# Reading mutations in a minibinder against a bacterial recombinase

Target, a bacterial recombinase or one domain of it: MALTIAEKLQRQREKQKQSMERARAKQIAKMNDPEERQKRFKKQLQQQERQKAKPVAKKPTKKIASKGLKGRTPTAEERRIMDAIGRLPCIACWLHGRENPVISLHHVFGRVGERAHAYVLPLCCYHHDTLLEAEKRAQYPDMIPIHAKGKYGGKAQWKIHNGTEIELLFKVYNLAGLPLELLENIYPKHSEH

Starting minibinder: MLEILKIGGYLVFKNDEGVPLAHPIHEIRSEEDVERLLARIEANISDPEDIEEAKEYVRRFYQ

Structure prediction before any mutation:
């Protein structure tokens, strides 16, 4: 039975709509796994409480000139993108079927270049810059910091478990409801293998 | 219908779950590279019409 061009286009739109709905439902189901979600949420709140008790980055983030974080101020478009992505849970945990809502934004290309603040990933501390306790690493081999801590972590080890940062940007933009075309200016670098 | 988009230096297609997969264009330099990309598409897409459309697109893109 042959489909007309109009019928093929309609079928394509329905497949895209269903694919978007399945991806959203899968995300929601992962976020709503009741026992695992409650455990992880309580742990993340406890970590937040410990961060608040330390000299924390609870300073107004908009004015943060943290040491080593200096760069240009985000544009209005970049702030909108960062706000949308900042509402997502950790993208690396999500890849591995876990929900972790306590995140910070990792700048893929640093903070200075054109659209630098648009190229951010929401990462929990153990995927971003904090070393997981040694006795837990066998259970969570993906939970290594993308910012190397001595011999542990760093982009090379990180991408083995979590994929490349740019592939994750496409997933993050899709989950945030941002048009993928906003990533039109990114290109593979020779360090991206 | 599977859409393969060229966004920046990447070919982007969505799997059955609607999750985008990005493949760097600069890695498509030989017939073996094309076969790896096609294998990636087949591993992530179940609809045979979508797979055939993707194969046609990838062959034209490389040629």
């Amino acid at each position: 039975m042959a489909l007309t061009i109009a019928e093929k286009l309609q079928r394509q739109r329905e497949k895209q709509k269903q694919s978007m709905e399945r991806a959203r439902a899968k995300q929601i189901a992962k976020m709503n796994d009741p026992e695992e979600r409650q455990k992880r949420f309580k742990k993340q709140l406890q970590q937040q409480e410990r961060q608040k008790a330390k000299p924390v980055a609870k300073k107004p983030t908009k004015k943060i000139a943290s040491k080593g974080l200096k760069g240009r101020t985000p544009t209005a478009e970049e702030r909108r993108i960062m706000d949308a992505i900042g509402r997502l849970p950790c993208i690396a945990c999500w890849l591995h079927g876990r929900e972790n809502p306590v995140i910070s934004l990792h700048h893929v290309f640093g903070r200075v270049g054109e659209r630098a603040h648009a190229y951010v990933l929401p990462l929990c501390c153990y995927h971003h810059d904090t070393l997981l306790e040694a006795e837990k690493r066998a259970q969570y081999p993906d939970m290594i910091p993308i910012h190397a801590k001595g011999k542990y972590g760093g982009k090379a080890q990180w991408k083995i478990h979590n994929g490349t940062e740019i592939e994750l940007l496409f997933k993050v933009y899709n989950l945030a409801g941002l048009p993928l075309e906003l990533l039109e200016n990114i290109y593979p670098k020779h360090s991206e293998h | 219908m599977l859409e393969i988009l060229k966004i920046g230096g990447y070919l982007v297609f969505k799997n059955d779950e609607g999750v985008p997969l990005a493949h760097p264009i600069h890695e498509i330099r030989s017939e073996e590279d094309v076969e790896r990309l096609l294998a990636r598409i087949e591993a992530n897409i179940s609809d045979p019409e979508d797979i055939e459309e993707a194969k046609e697109y990838v062959r034209r893109f490389y040629q």

The binder starts with its strands against a largely helical site on the target. There, hydrophobic Trp94, Ile166, Phe170, Leu180 and Leu183 mix with Glu167, Lys171, Asn174 and Tyr187. All structures and mutation effects here are computed predictions, not measurements.

Each trial mutates the current lead, meaning the best design so far, and is compared with it.

## Trial 1

Q: Do L5P and Y10F weaken binding? Binder Leu5 has no consistent target contact, while Tyr10 rests against target Ile166, Phe170, Tyr187 and Pro188.

A: Yes, predicted binding is far weaker, and both are dropped. No reliable binding arrangement emerges. Proline may disrupt the first strand, though the lost tyrosine hydroxyl could also matter.

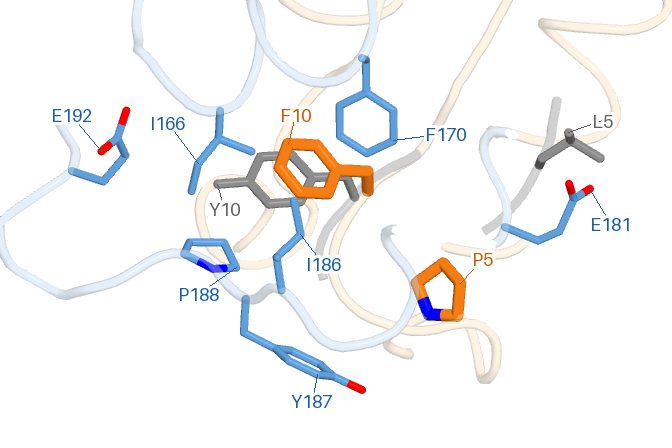
Y10F and L5P near target Ile166, Phe170 and Tyr187, with old side chains gray, new ones orange and target residues blue. Here and below, any dashes link polar atoms that lie close in one sampled model; only those that persist from model to model count as bonds in the text.

## Trial 2

Q: Suppose someone swaps in E3H and I7D. Binder Glu3 has no regular partner, and Ile7 nestles against target Phe170, Leu180, Leu183 and Glu184. Is that an upgrade?

A: No, it is a large predicted downgrade, so the starting design stays. The variant cannot be placed with confidence. Aspartate probably suits this spot poorly, bringing a negative charge among hydrophobic residues and beside a glutamate.

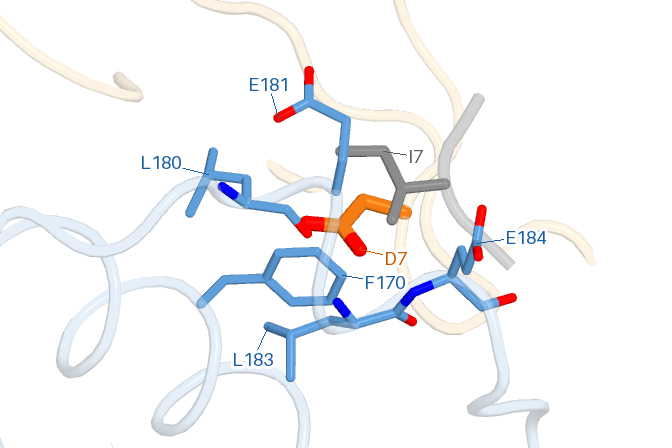
I7D beside target Phe170, Leu180, Leu183 and Glu184.

## Trial 3

Q: In the binder's third strand, Leu21 grazes target Lys171 and Ala22 sits on Phe170. Do L21Y and A22Y make the binder stick better?

A: No, modelled binding is much worse, and neither is kept. The new contacts are uncertain, but tyrosines may be too bulky for a strand lying so close to the target helix.

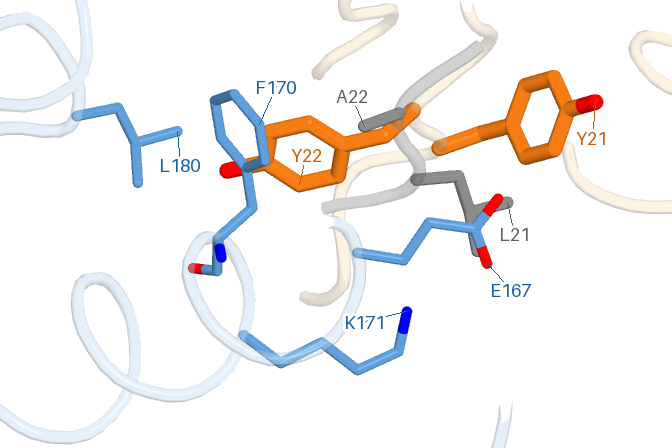
L21Y and A22Y near target Glu167, Phe170 and Lys171.

## Trial 4

Q: Binder loop residues Asp16 and Asp47 brush target Ser19 and Lys15, respectively. Do D16S and D47S make the association less stable?

A: No, predicted stability is about the same, and the current lead stays. Ser16 grazes target Lys171, and Ser47 makes no lasting contact. As the binder shifts, its backbone hydrogen bond to Lys171 passes from Pro20 to Gly18. Neither aspartate seems essential.

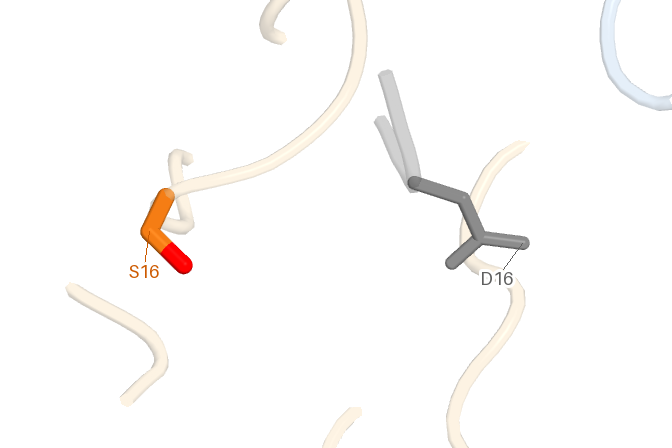
D16S, with no target residue near enough to draw.

## Trial 5

Q: I7L with V19W: good idea or bad idea for binding? Binder Ile7 meets the target patch around Phe170 and Leu180, and Val19 touches target Trp94 and Lys171.

A: Bad idea; predicted binding drops steeply, and both are discarded. No convincing complex forms. Both mutations remove beta-branched residues, which favor strands, and tryptophan may also crowd the interface.

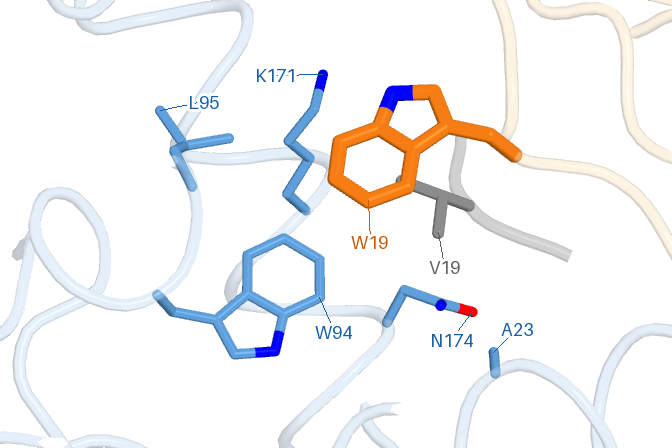
V19W near target Trp94, Lys171 and Asn174.

## Trial 6

Q: How do E3R and I7M change affinity? In the binder's first strand, Glu3 lacks a stable contact, while Ile7 lies against target Phe170, Leu180, Leu183 and Glu184.

A: They are predicted to lower it, so the current lead stands. Arg3 finds no partner, and in a shifted pose Met7 keeps the old contacts except Leu183. Flexible methionine may fit this patch less snugly than isoleucine.

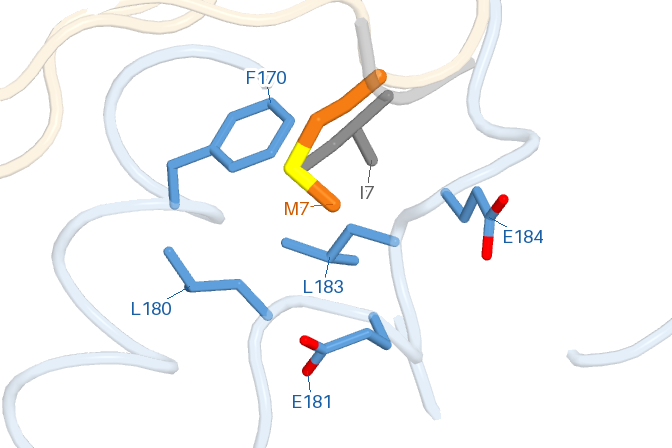
I7M beside target Phe170, Leu180, Leu183 and Glu184.

## Trial 7

Q: Binder Asn15, in the second strand, has no consistent contact, and Gly18, in the third, skims target Asn174. Do N15E and G18L weaken binding?

A: No, they strengthen predicted binding, and this variant becomes the current lead. Glu15 has no steady partner, and Leu18 only brushes target Asn174 and Leu175. The binder shifts, however, gaining backbone hydrogen bonds from its Glu17 to Asn174 and its Val19 to Lys171. The benefit may come from this reseating.

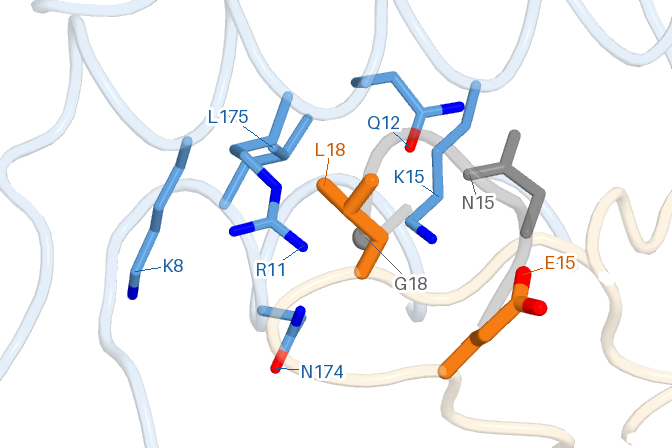
G18L and N15E with target Arg11, Lys15, Asn174 and Leu175.

## Trial 8

Q: Suppose K14T and I45E go in. Binder Lys14 lightly touches target Asn174, and loop residue Ile45 has no regular contact. Is that an upgrade?

A: No, it is a major computed downgrade, and neither is retained. Neither new residue engages the target steadily. The binder moves and loses the backbone hydrogen bonds its Glu17 and Val19 gained in trial 7, which may explain part of the drop.

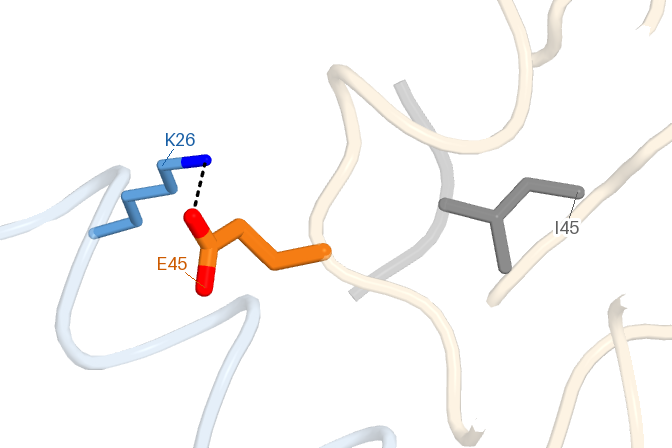
I45E near target Lys26.

## Trial 9

Q: Binder loop residue Glu17 makes a backbone hydrogen bond with target Asn174, while Ala43, in the first helix, has no stable contact. Do E17N and A43D help the binder stick?

A: Yes, predicted binding improves, and both carry forward. Asn17 gives up that bond, but Asp43 gains a backbone hydrogen bond with target Arg22. Binder Val19 settles onto target Trp94 and Leu175, and Pro20 onto Phe170. The added hydrophobic packing may outweigh the hydrogen bonds lost in the shift.

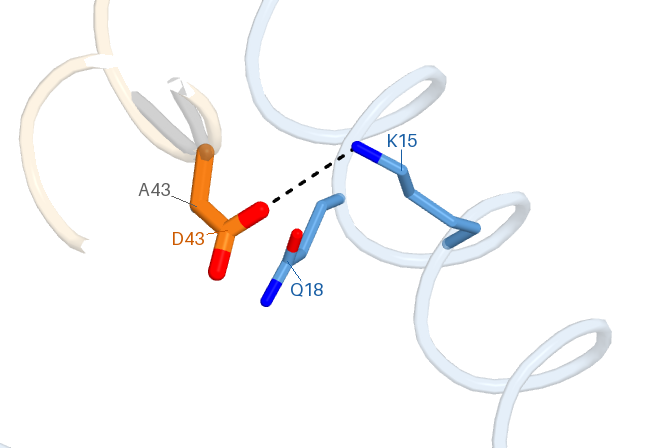
A43D near target Lys15 and Gln18.

## Trial 10

Q: Do L18I and P20F make the association less stable? Binder Leu18 grazes target Asn174. Binder Pro20 lies against target Phe170, Lys171 and Asn174, with a backbone hydrogen bond to Lys171.

A: Yes, the modelled association is less stable, and the current lead is unchanged. Ile18 meets target Gln16. Phe20 keeps the hydrogen bond but loses proline's packing, suggesting that a large ring does not fit there.

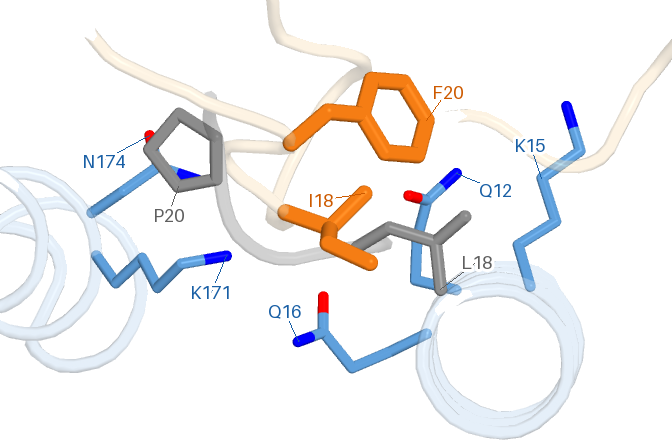
P20F and L18I with target Gln16, Lys171 and Asn174.

## Trial 11

Q: Binder Ile7 contacts target Phe170, Leu180 and Leu183, while Asn17 has no regular partner. Are I7L and N17T a good idea or a bad one?

A: A bad one; computed binding falls sharply, and both are dropped. The binder has no dependable placement. I7L is shared with trial 5, hinting that shape matters here as well as hydrophobicity, though neither trial isolates it.

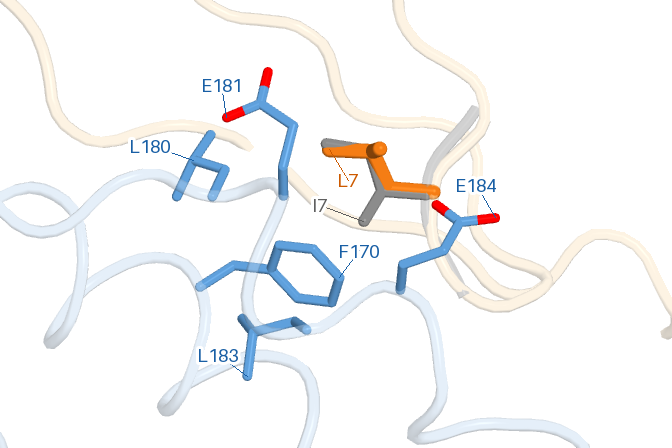
I7L beside target Phe170, Leu180 and Leu183.

## Trial 12

Q: How do L21R and E42V change affinity? Binder Leu21 just reaches target Lys171, and helix residue Glu42 just reaches target Lys15.

A: They are expected to lower it greatly, so neither stays. Arg21 brings positive charge close to Lys171, and Val42 has no lasting contact. The pose shifts, breaking the salt bridge between binder Arg40 and target Glu167. As with tyrosine earlier, bulk at position 21 may hurt, here compounded by repulsion.

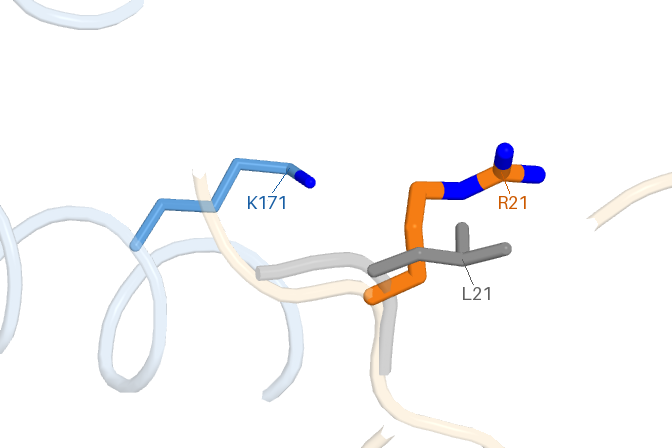
L21R beside target Lys171.

## Trial 13

Q: Binder Val12, in the second strand, rests on target Phe170, while loop residue His26 touches and hydrogen-bonds to target Tyr187. Do V12F and H26Y weaken binding?

A: Yes, predicted binding weakens severely, and the current lead holds. The resulting pose is too uncertain to read. Phenylalanine may overfill the space beside Phe170, and tyrosine may not reproduce histidine's hydrogen bond.

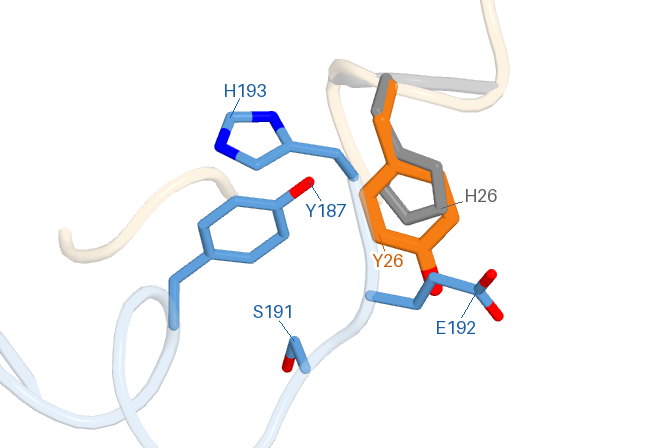
H26Y near target Tyr187, Ser191, Glu192 and His193.

## Trial 14

Q: Suppose someone makes V19Q and P20W. Binder Val19 contacts target Trp94, Lys171 and Leu175, while Pro20 contacts Phe170, Lys171 and Asn174. Is that an upgrade?

A: No, it is a steep predicted downgrade, and both are set aside. No trustworthy pose emerges. Glutamine puts a polar group into largely hydrophobic surroundings, and tryptophan, like phenylalanine, is probably too large for position 20.

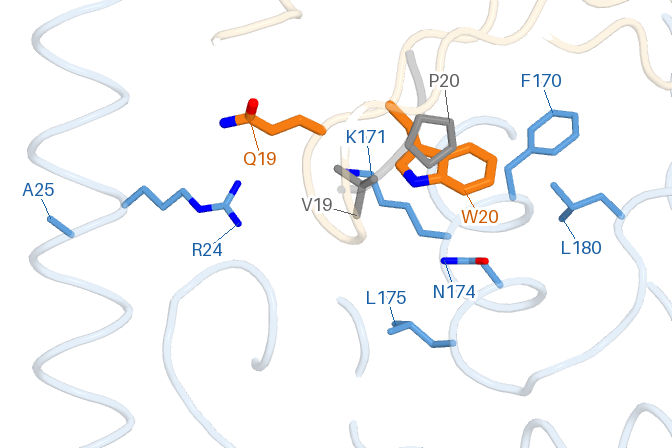
P20W and V19Q with target Phe170, Lys171, Asn174 and Leu175.

## Trial 15

Q: Binder Asn17 lacks a steady partner. Binder Pro20 sits against target Phe170, Lys171 and Asn174, with a backbone hydrogen bond to Lys171. Do N17K and P20A make the binder stick better?

A: Yes, modelled binding improves, and both join the current lead. The binder adopts a different pose. Lys17 lies against target Met20 and makes a backbone hydrogen bond with Asn174, while Ala20 keeps the bond to Lys171. A small residue at position 20 may let the strand reseat, but the two mutations' effects cannot be separated.

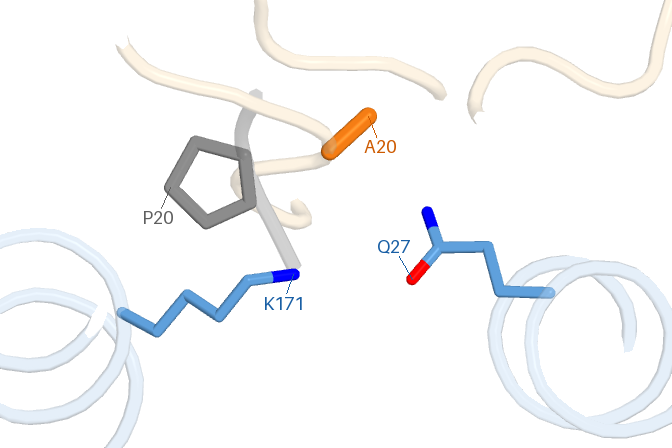
P20A near target Gln27 and Lys171.

## Trial 16

Q: Do V19Y and S46Y destabilize the association? Binder Val19 now touches target Phe170, Lys171 and Asn174, with a backbone hydrogen bond to Lys171. Loop residue Ser46 meets target Lys26.

A: Yes, the predicted association is far less stable, and neither is kept. New contacts cannot be assigned reliably. Either tyrosine could crowd a spot where a small residue already reaches the target.

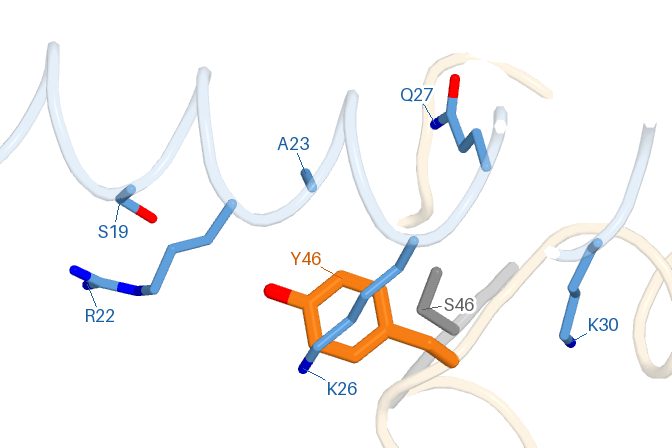
S46Y near target Arg22, Lys26 and Lys30.

## Trial 17

Q: V12S with D16N: good idea or bad idea? Binder Val12 leans on target Phe170, and Asp16 on target Ser19.

A: Bad idea; expected binding plunges, and the current lead remains. The complex is poorly defined. Serine probably sacrifices hydrophobic contact with Phe170. Together with trial 13, this suggests that position 12 needs a modest nonpolar side chain, although D16N may contribute.

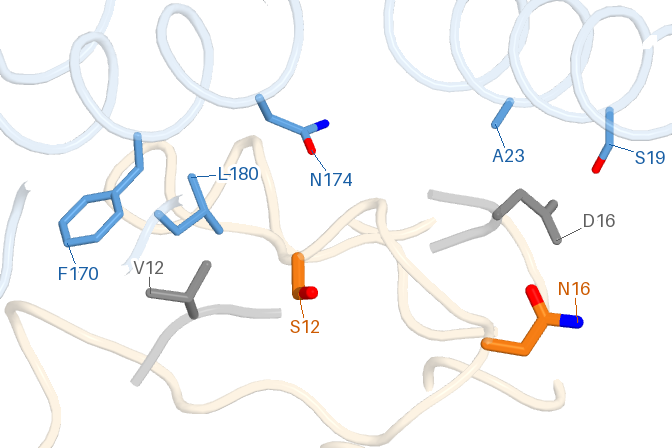
V12S and D16N with target Ser19, Phe170 and Asn174.

## Trial 18

Q: How do I7M and E27D change affinity? Binder Ile7 contacts target Phe170, Leu180 and Glu184, and loop residue Glu27 has no consistent contact.

A: They are predicted to lower it greatly, and both are discarded. No credible pose is found. Since E27D is a conservative change at a position without steady contact, methionine is the likelier cause, in keeping with trial 6.

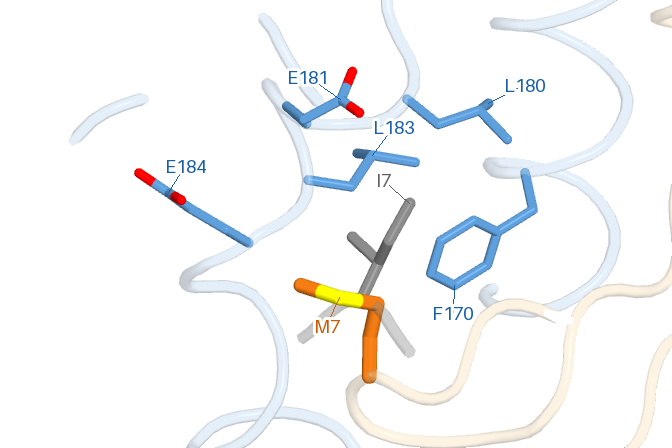
I7M near target Phe170, Leu180 and Glu184.

## The overall best design

The design from trial 15 finishes as the lead: MLEILKIGGYLVFKEDKLVALAHPIHEIRSEEDVERLLARIEDNISDPEDIEEAKEYVRRFYQ

It carries N15E, E17K, G18L, P20A and A43D relative to the start. Its predicted binding is far better, and its interface is modelled with confidence.

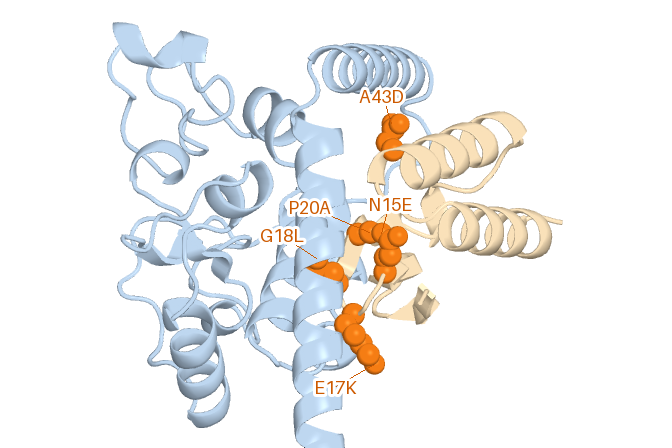
The whole final complex, with the target pale blue, the binder pale orange and side chains that differ from the start as orange spheres.

## What this target wants from a binder

Because the mutations come in pairs, preferences at single positions are inferences. The predictions favor a closely fitted hydrophobic surface around target Phe170, supplied by binder Ile7, Tyr10, Val12, Val19 and Ala22. That means isoleucine at 7, tyrosine at 10, compact valines at 12 and 19, and small residues at 20 and 22. Small side chains plausibly leave room for the third strand's backbone hydrogen bonds with target Glu167 and Lys171.

Around this core, the favored design sets Leu18 against target Ala23, Arg24 and Trp94, and Lys17 against target Met20. Binder Glu32, Arg40 and Asp43 form salt bridges with target Arg50, Glu167 and Lys43, respectively, although Asp43 also sits near the like charge of target Glu36.

The predictions argue against aromatic bulk at binder positions 12 and 19 through 22, polar or charged replacements in the hydrophobic contacts, proline in the first strand, and positive charge beside target Lys171. Even leucine and methionine appear to be poor substitutes for binder Ile7.